# Designing a minibinder against a folate pathway kinase

The target was 2-amino-4-hydroxy-6-hydroxymethyldihydropteridine diphosphokinase from Anaerolineaceae.

Target sequence: MHQVHLLIGSNIQPQQNMPAALKMLETFHPIKTCSRIWKTSAYGSPGPDFLNIAVLVETSLNPQEYKEKVIHPIETALKRQRFPDKNAPRTIDIDIIVYDGKIMDEGIWNKFFVTVPLADLLPQIKNPDSGESLQTIAQRMLDQGLVVFYANCLES

Starting binder, 88 residues: SDELKKRIGELIDELESEDAKAVAEELMELLEEAMEGEISDNFALSIGVLEGFIELFIQQMETDDPDFPSAEELIENLKKALKEVMAQ

Predicted starting complex, target first:
């Protein structure tokens, strides 16, 4: 079994799409751990606020198989939802960030919407270039007001 | 409306039939109709969850992946989501 850290993000009716995505994910396998839910504002850029959560799951699948057999079905299912907001595309994004301790997305080090949720689950991993822990990097981003706490995990 | 909610429940109960794909497609059309007009955010959430699981159910009927969620498990989740719709 492989240990996989996922990032789940939504900026379209996220109070609806995020709980739905988590419940769908649980039909494929249990969610072992979840981060807090974090909000980013669209300051200086058009668009609604984003919510992000990180989760730890276990799977027998390699990254490409996991994307095709788990991620794509869920993203496809949620893209068909219809809501009153005609001007926002309905998006839910599920990304593999860490796979068996291997960094799959280097944004974990420098993208606040990746860094902060992943630091809830992997606070002690270190950037190989700077030696800084993910917790330290995330705290700097929090101190800058880039990400704010939204809610605790909506685990069923 | 209460009549619409009742019809949704009837179609979910029929998903175990030999015509499960046709039932799922009719159910999706009914849910799209339910989303038309003036609806609350909580109702829209409940319908969106139903739509998502019906889409997974349709995918389940078309996949040969033995590890895809079972029809029984997806129907159980549909029934749970229906309870949220009925509470509104």
């Amino acid at each position: 079994m492989h240990q996989v850290h996922l990032l789940i993000g939504s900026n379209i009716q996220p109070q609806q799409n995020m709980p739905a995505a988590l419940k769908m994910l649980e039909t494929f396998h249990p969610i072992k751990t979840c981060s807090r839910i974090w909000k980013t504002s669209a300051y200086g850029s058009p668009g609604p606020d984003f919510l992000n959560i990180a989760v730890l799951v276990e799977t027998s699948l390699n990254p490409q198989e996991y994307k095709e057999k788990v991620i794509h079905p869920i993203e496809t299912a949620l893209k068909r939802q219809r809501f009153p907001d005609k001007n926002a595309p309905r998006t839910i994004d599920i990304d593999i960030i860490v796979y068996d301790g291997k960094i799959m997305d280097e944004g974990i080090w420098n993208k606040f919407f990746v860094t902060v949720p992943l630091a809830d689950l992997l606070p002690q991993i270190k950037n190989p270039d700077s030696g800084e822990s993910l917790q330290t990097i995330a705290q700097r981003m929090l101190d800058q007001g880039l990400v704010v706490f939204y809610a605790n995990c909506l685990e069923s | 409306s209460d009549e619409l909610k009742k019809r949704i429940g009837e179609l979910i109960d029929e998903l175990e039939s030999e015509d499960a794909k046709a039932v799922a497609e009719e159910l999706m059309e009914l849910l799209e109709e339910a989303m038309e007009g003036e609806i609350s955010d909580n109702f829209a959430l409940s319908i969106g969850v139903l739509e998502g699981f019906i889409e997974l159910f349709i995918q389940q009927m078309e996949t040969d992946d033995p590890d895809f969620p079972s029809a029984e498990e997806l129907i159980e989740n549909l029934k749970k989501a229906l309870k949220e719709v009925m509470a509104q």

The site was largely helical, spanning target Q16 to F28 and K69 to R82. The binder faced it mainly with helix 3, the following loop and helix 4. All structures and binding effects here were computed, not measured. Each round mutated the parent, the best design so far, and was compared with it.

## Round 1

The mutations were D to W at position 65, P to F at 69 and L to H at 74. Predicted binding was essentially unchanged, and the parent stayed. In a shifted pose, binder F69 reached beyond target T27 and F28 to H29 and P30, and binder H74 hydrogen-bonded to the T27 backbone. Binder W65, however, lost target K69, so gains and losses may have cancelled.

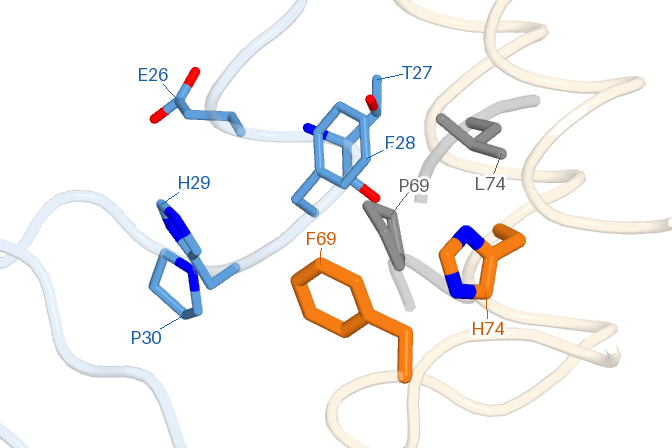
P to F at 69 and L to H at 74 near target T27 to P30, with the old binder overlaid on the new pose (old side chains gray, new orange, target blue). In every panel, a dashed line is a polar contact in that particular model; a bond that most other predictions lack is treated as absent in the text.

## Round 2

D to Y at position 41, E to R at 51 and L to M at 74 were predicted to weaken binding and were dropped. Binder Y41 lay against target Q15, giving up a backbone hydrogen bond to Q16. Binder R51 met target Q81, while M74 kept target T27. The lost bond, or placing a positive charge near target R80 and R82, may have hurt.

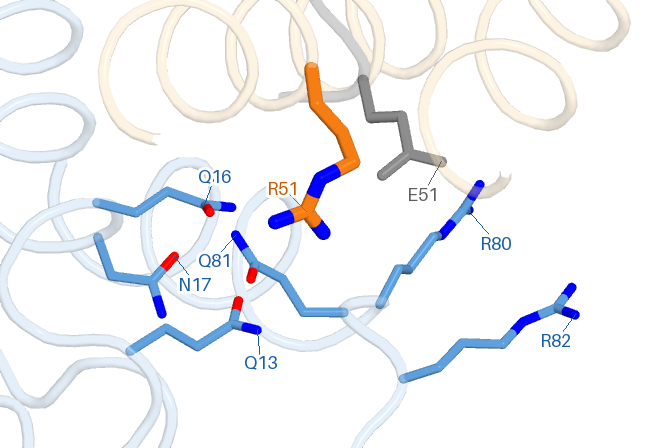
E to R at 51 near target R80, Q81 and R82.

## Round 3

With G to H at position 48, P to Q at 69 and E to R at 73, the binder was far less likely to bind, by the model. The parent stayed. No reliable pose emerged to explain the result, though histidine may have been too bulky for the space beside helix 3.

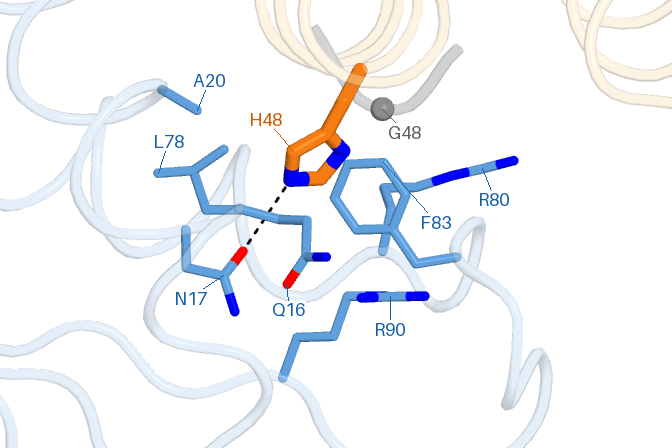
G to H at 48 near target Q16, N17, A20 and L78.

## Round 4

G to T at position 48, F to Y at 68 and P to S at 69 reduced predicted binding and were discarded. The pose moved, and binder T48 only grazed the target. The binder's loop had rested on target T27, F28 and P73, but neither Y68 nor S69 held a stable contact. More polar side chains probably suited this greasy patch less well.

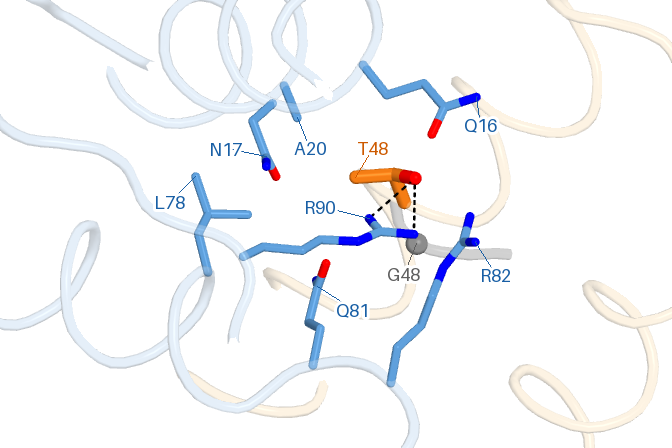
G to T at 48 near target Q16, N17, A20 and L78.

## Round 5

E to D at position 32, L to Y at 45 and P to Y at 69 greatly improved predicted binding, giving a new parent. Binder L45 had touched target Q16; in the shifted pose, Y45 added Q81 and a hydrogen bond to N17. Binder Y69 extended to target H29 and P30, while the shorter D32 lost the salt bridge to target R82. Broader packing may have helped, although similar reach at 69 had brought no net gain in round 1.

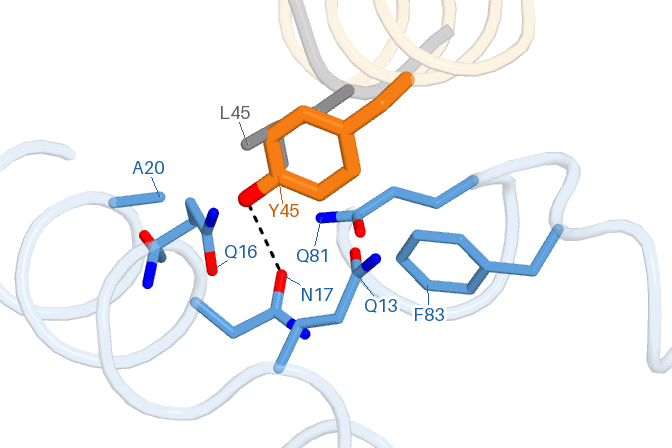
L to Y at 45 near target Q16, N17 and Q81, with the old binder overlaid on the new pose.

## Round 6

D to R at position 32, F to Y at 53 and E to G at 55 were predicted to weaken binding sharply and were not kept. The model found no dependable pose. In the parent, binder F53 lay on target K23, M24 and T27, where an added hydroxyl might be awkward to bury. Glycine removed the acid that paired with target R80 and may have loosened helix 3.

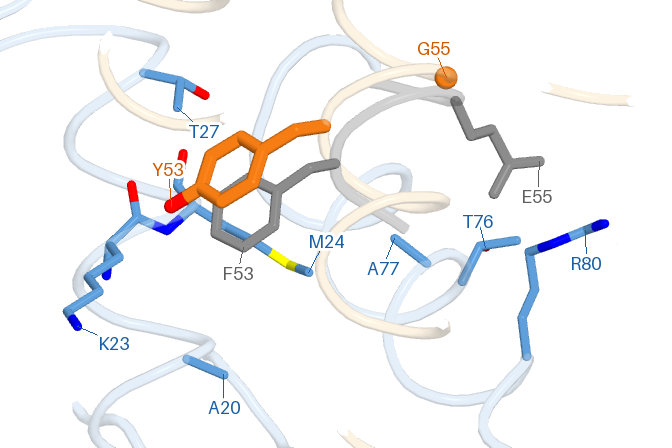
F to Y at 53 and E to G at 55, overlaid on the parent's pose, near target K23, M24, T27 and R80.

## Round 7

After G to V at position 48, V to T at 49 and Y to P at 69, the binder was more likely to bind, by the model, and became the parent. The pose shifted again. Binder V48 packed against target Q16 and N17, where glycine offered no side chain, and binder A44 and D41 also engaged Q16. Binder T49 left target Q81 and just brushed A20. The restored proline kept target T27 and F28 but not H29 and P30, suggesting that the longer reach was dispensable.

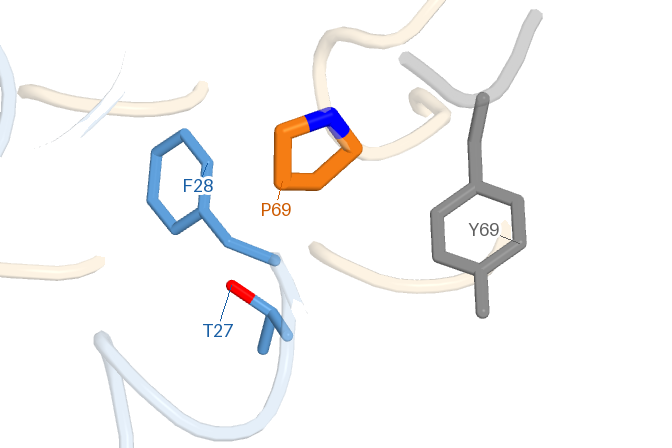
Y to P at 69 beside target T27 and F28, with the old binder overlaid on the new pose.

## Round 8

The mutations were F to M at position 53, F to Y at 68 and N to D at 77. Predicted binding fell steeply, so the parent stayed. Binder Y68 still covered target F28 and P73, and binder D77 gained packing on T27. Binder M53, however, lost target K23 and only skimmed M24 and T27. A flexible chain probably could not replace the broad ring.

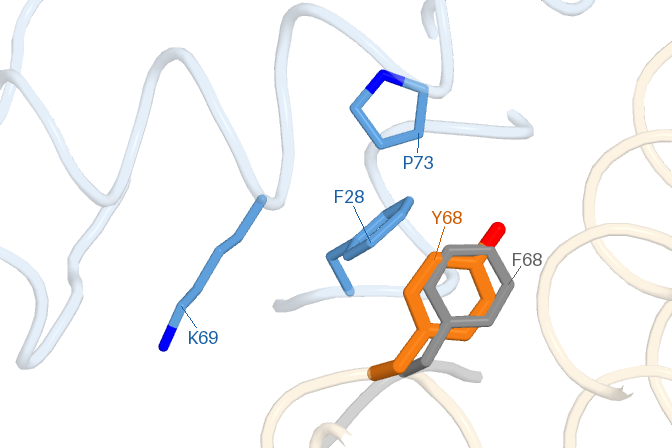
F to Y at 68 near target F28, K69 and P73.

## Round 9

E to R at position 51, F to H at 53 and L to Y at 56 made binding much less likely, by the model, and were rejected. No pose was trustworthy. In the parent, binder E51 paired with target R80, which arginine would be expected to repel. Binder L56 sat among target M24, F28, P73 and A77, perhaps too snugly for tyrosine.

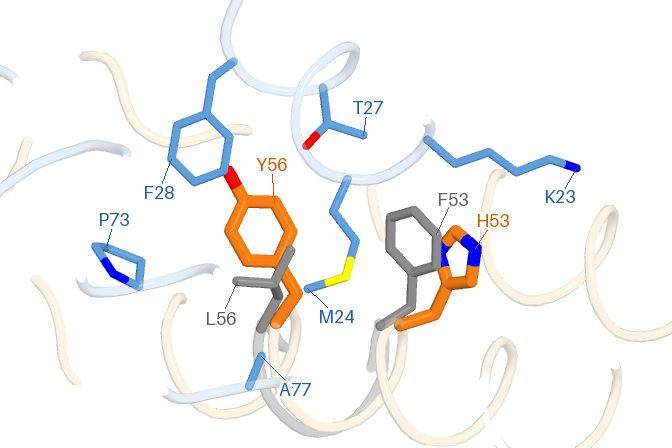
L to Y at 56 and F to H at 53, overlaid on the parent's pose, near target M24, F28, P73 and A77.

## Round 10

E to K at position 25, Y to L at 45 and T to I at 49 were predicted to strengthen binding and were carried forward. Binder I49 packed on target A20 and K23, where threonine had hardly reached. Binder L45 kept target Q16 and P19 but gave up A20 and a hydrogen bond to K23. Position 25 made no lasting contact before or after. Added nonpolar packing plausibly outweighed the lost polar interactions.

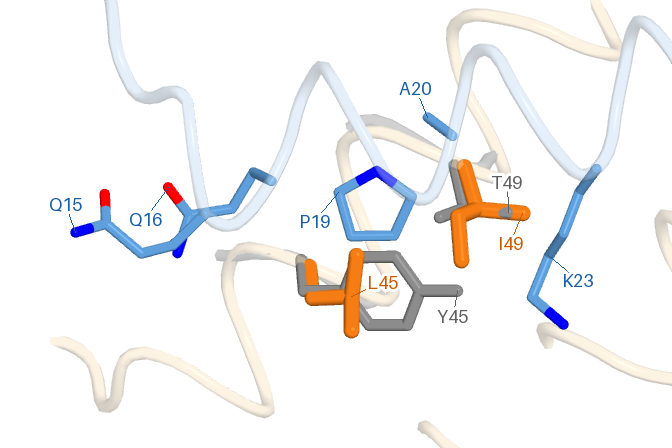
Y to L at 45 and T to I at 49 near target Q16, P19, A20 and K23.

## Round 11

With D to L at position 41, L to H at 56 and F to I at 68, predicted binding was greatly reduced, and the parent remained. The complex could not be placed reliably. Binder L56 and F68 had shared target F28 and P73, so a polar ring at one position and a smaller side chain at the other may have spoiled that hydrophobic cluster.

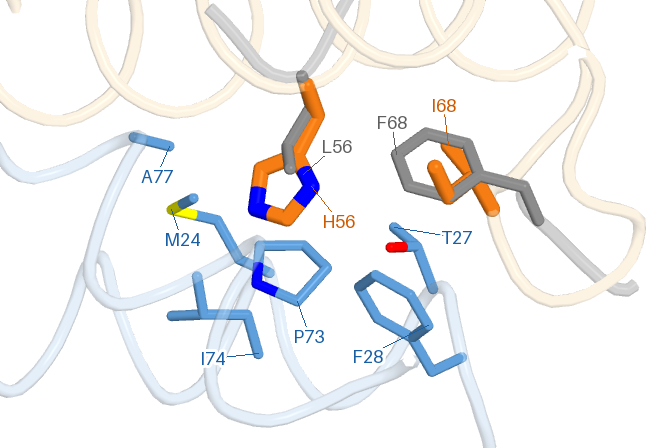
L to H at 56 and F to I at 68, overlaid on the parent's pose, near target M24, F28 and P73.

## Round 12

M to F at position 28, F to I at 53 and F to Y at 68 left the binder far less likely to bind, by the model. They were dropped, and no credible pose was available to explain why. Binder M28 had made no persistent target contact, whereas both phenylalanines had. As with methionine earlier, hydrophobicity alone may have been insufficient at 53.

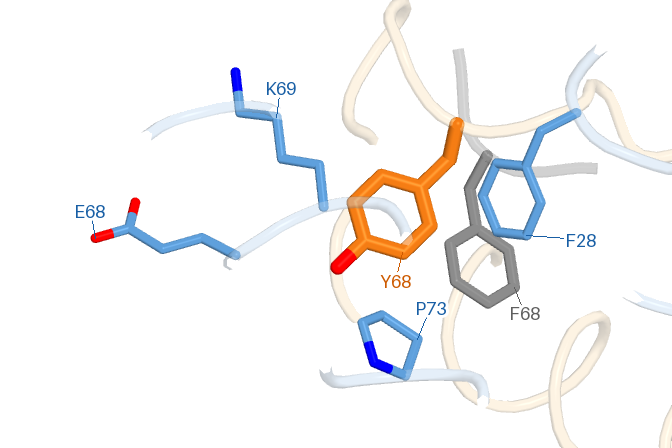
F to Y at 68 near target F28, K69 and P73.

## Round 13

L to F at position 45, E to R at 55 and Q to N at 59 were predicted to weaken binding greatly and were discarded. Binder F45 kept target Q16 but lost P19. Binder N59, apparently too short, lost glutamine's hydrogen bond to the target P73 backbone. Binder R55 gained a hydrogen bond to the target A77 backbone, but brought positive charge near target R80.

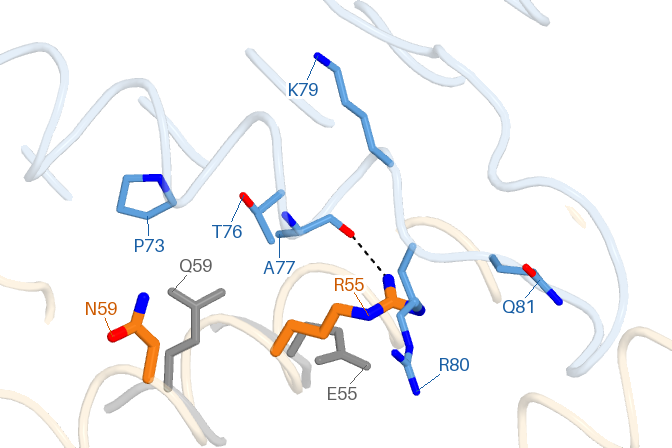
E to R at 55 and Q to N at 59 near target P73, A77 and R80.

## Round 14

F to E at position 53, L to R at 56 and N to G at 77 severely reduced predicted binding, leaving the parent in place. No convincing pose formed. Charges replaced the nonpolar side chains covering target M24, and burying them would probably be costly.

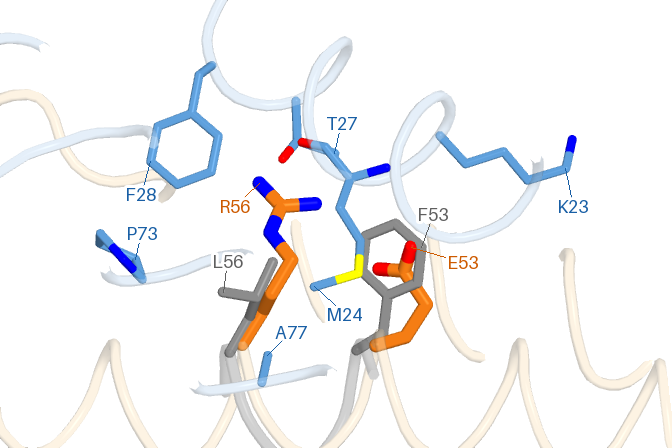
L to R at 56 and F to E at 53, overlaid on the parent's pose, near target M24, T27 and F28.

## Round 15

Following V to G at position 48, G to A at 52 and F to H at 53, binding was much less likely, by the model, and the parent was retained. Binder A52 gained target L78, but G48 lost target Q16, as did binder D41 and A44. Binder H53 kept target M24 without K23 or T27. Smaller side chains seemed to thin the packing along helix 3.

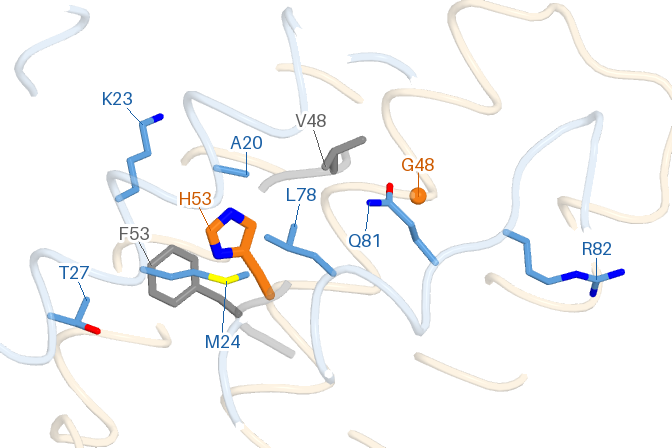
F to H at 53 and V to G at 48 near target A20, K23, M24 and T27.

## Round 16

The mutations were F to V at position 53, L to M at 56 and E to G at 73. Predicted binding dropped sharply, and they were not kept. Binder V53 and G73 no longer held the target, while M56 kept target M24 and F28 but lost P73 and A77. Both size and shape appeared to matter here.

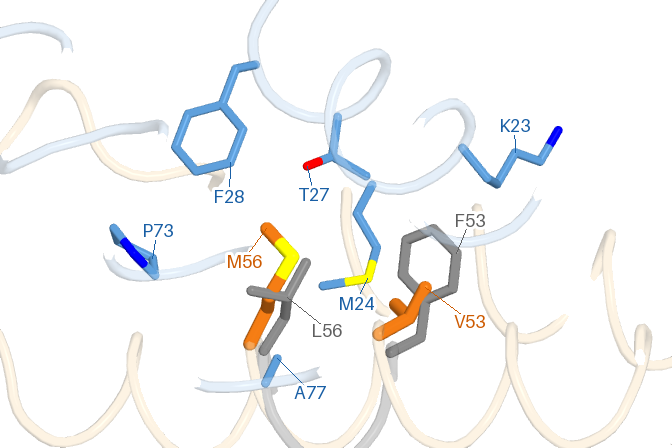
L to M at 56 and F to V at 53 near target M24, F28, P73 and A77.

## The best design and its lessons

The round 10 design was best overall, with far better predicted binding than the start and a confidently modelled interface. It carried E to K at 25, E to D at 32, G to V at 48 and V to I at 49. Positions 45 and 69 had returned to their starting residues.

Final binder: SDELKKRIGELIDELESEDAKAVAKELMELLDEAMEGEISDNFALSIVILEGFIELFIQQMETDDPDFPSAEELIENLKKALKEVMAQ

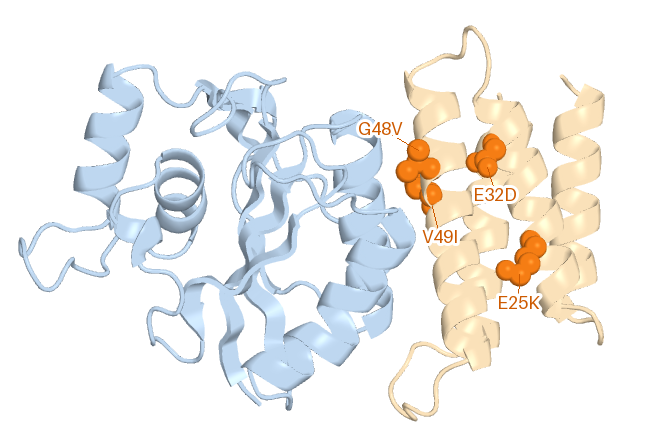
The final complex, with target pale blue, binder pale orange and side chains differing from the start as orange spheres.

Because mutations always came in groups, preferences at single positions remained inferences. The predictions favored a hydrophobic center: binder F53 across target K23, M24 and T27, binder L56 among target M24, F28, P73 and A77, and binder F68 on target F28 and P73. Every variant that replaced one of these fared worse.

Alongside, they favored aliphatic binder residues L45, V48 and I49 against target Q16, P19, A20 and K23, with proline sufficient at 69. At the edges, the best design kept backbone hydrogen bonds linking binder D41 to target Q16 and binder Q59 to target P73. The predictions argued against polar, charged or reshaped side chains in the center, shortening Q59, and arginine at binder positions 51 or 55, near the target's own arginines.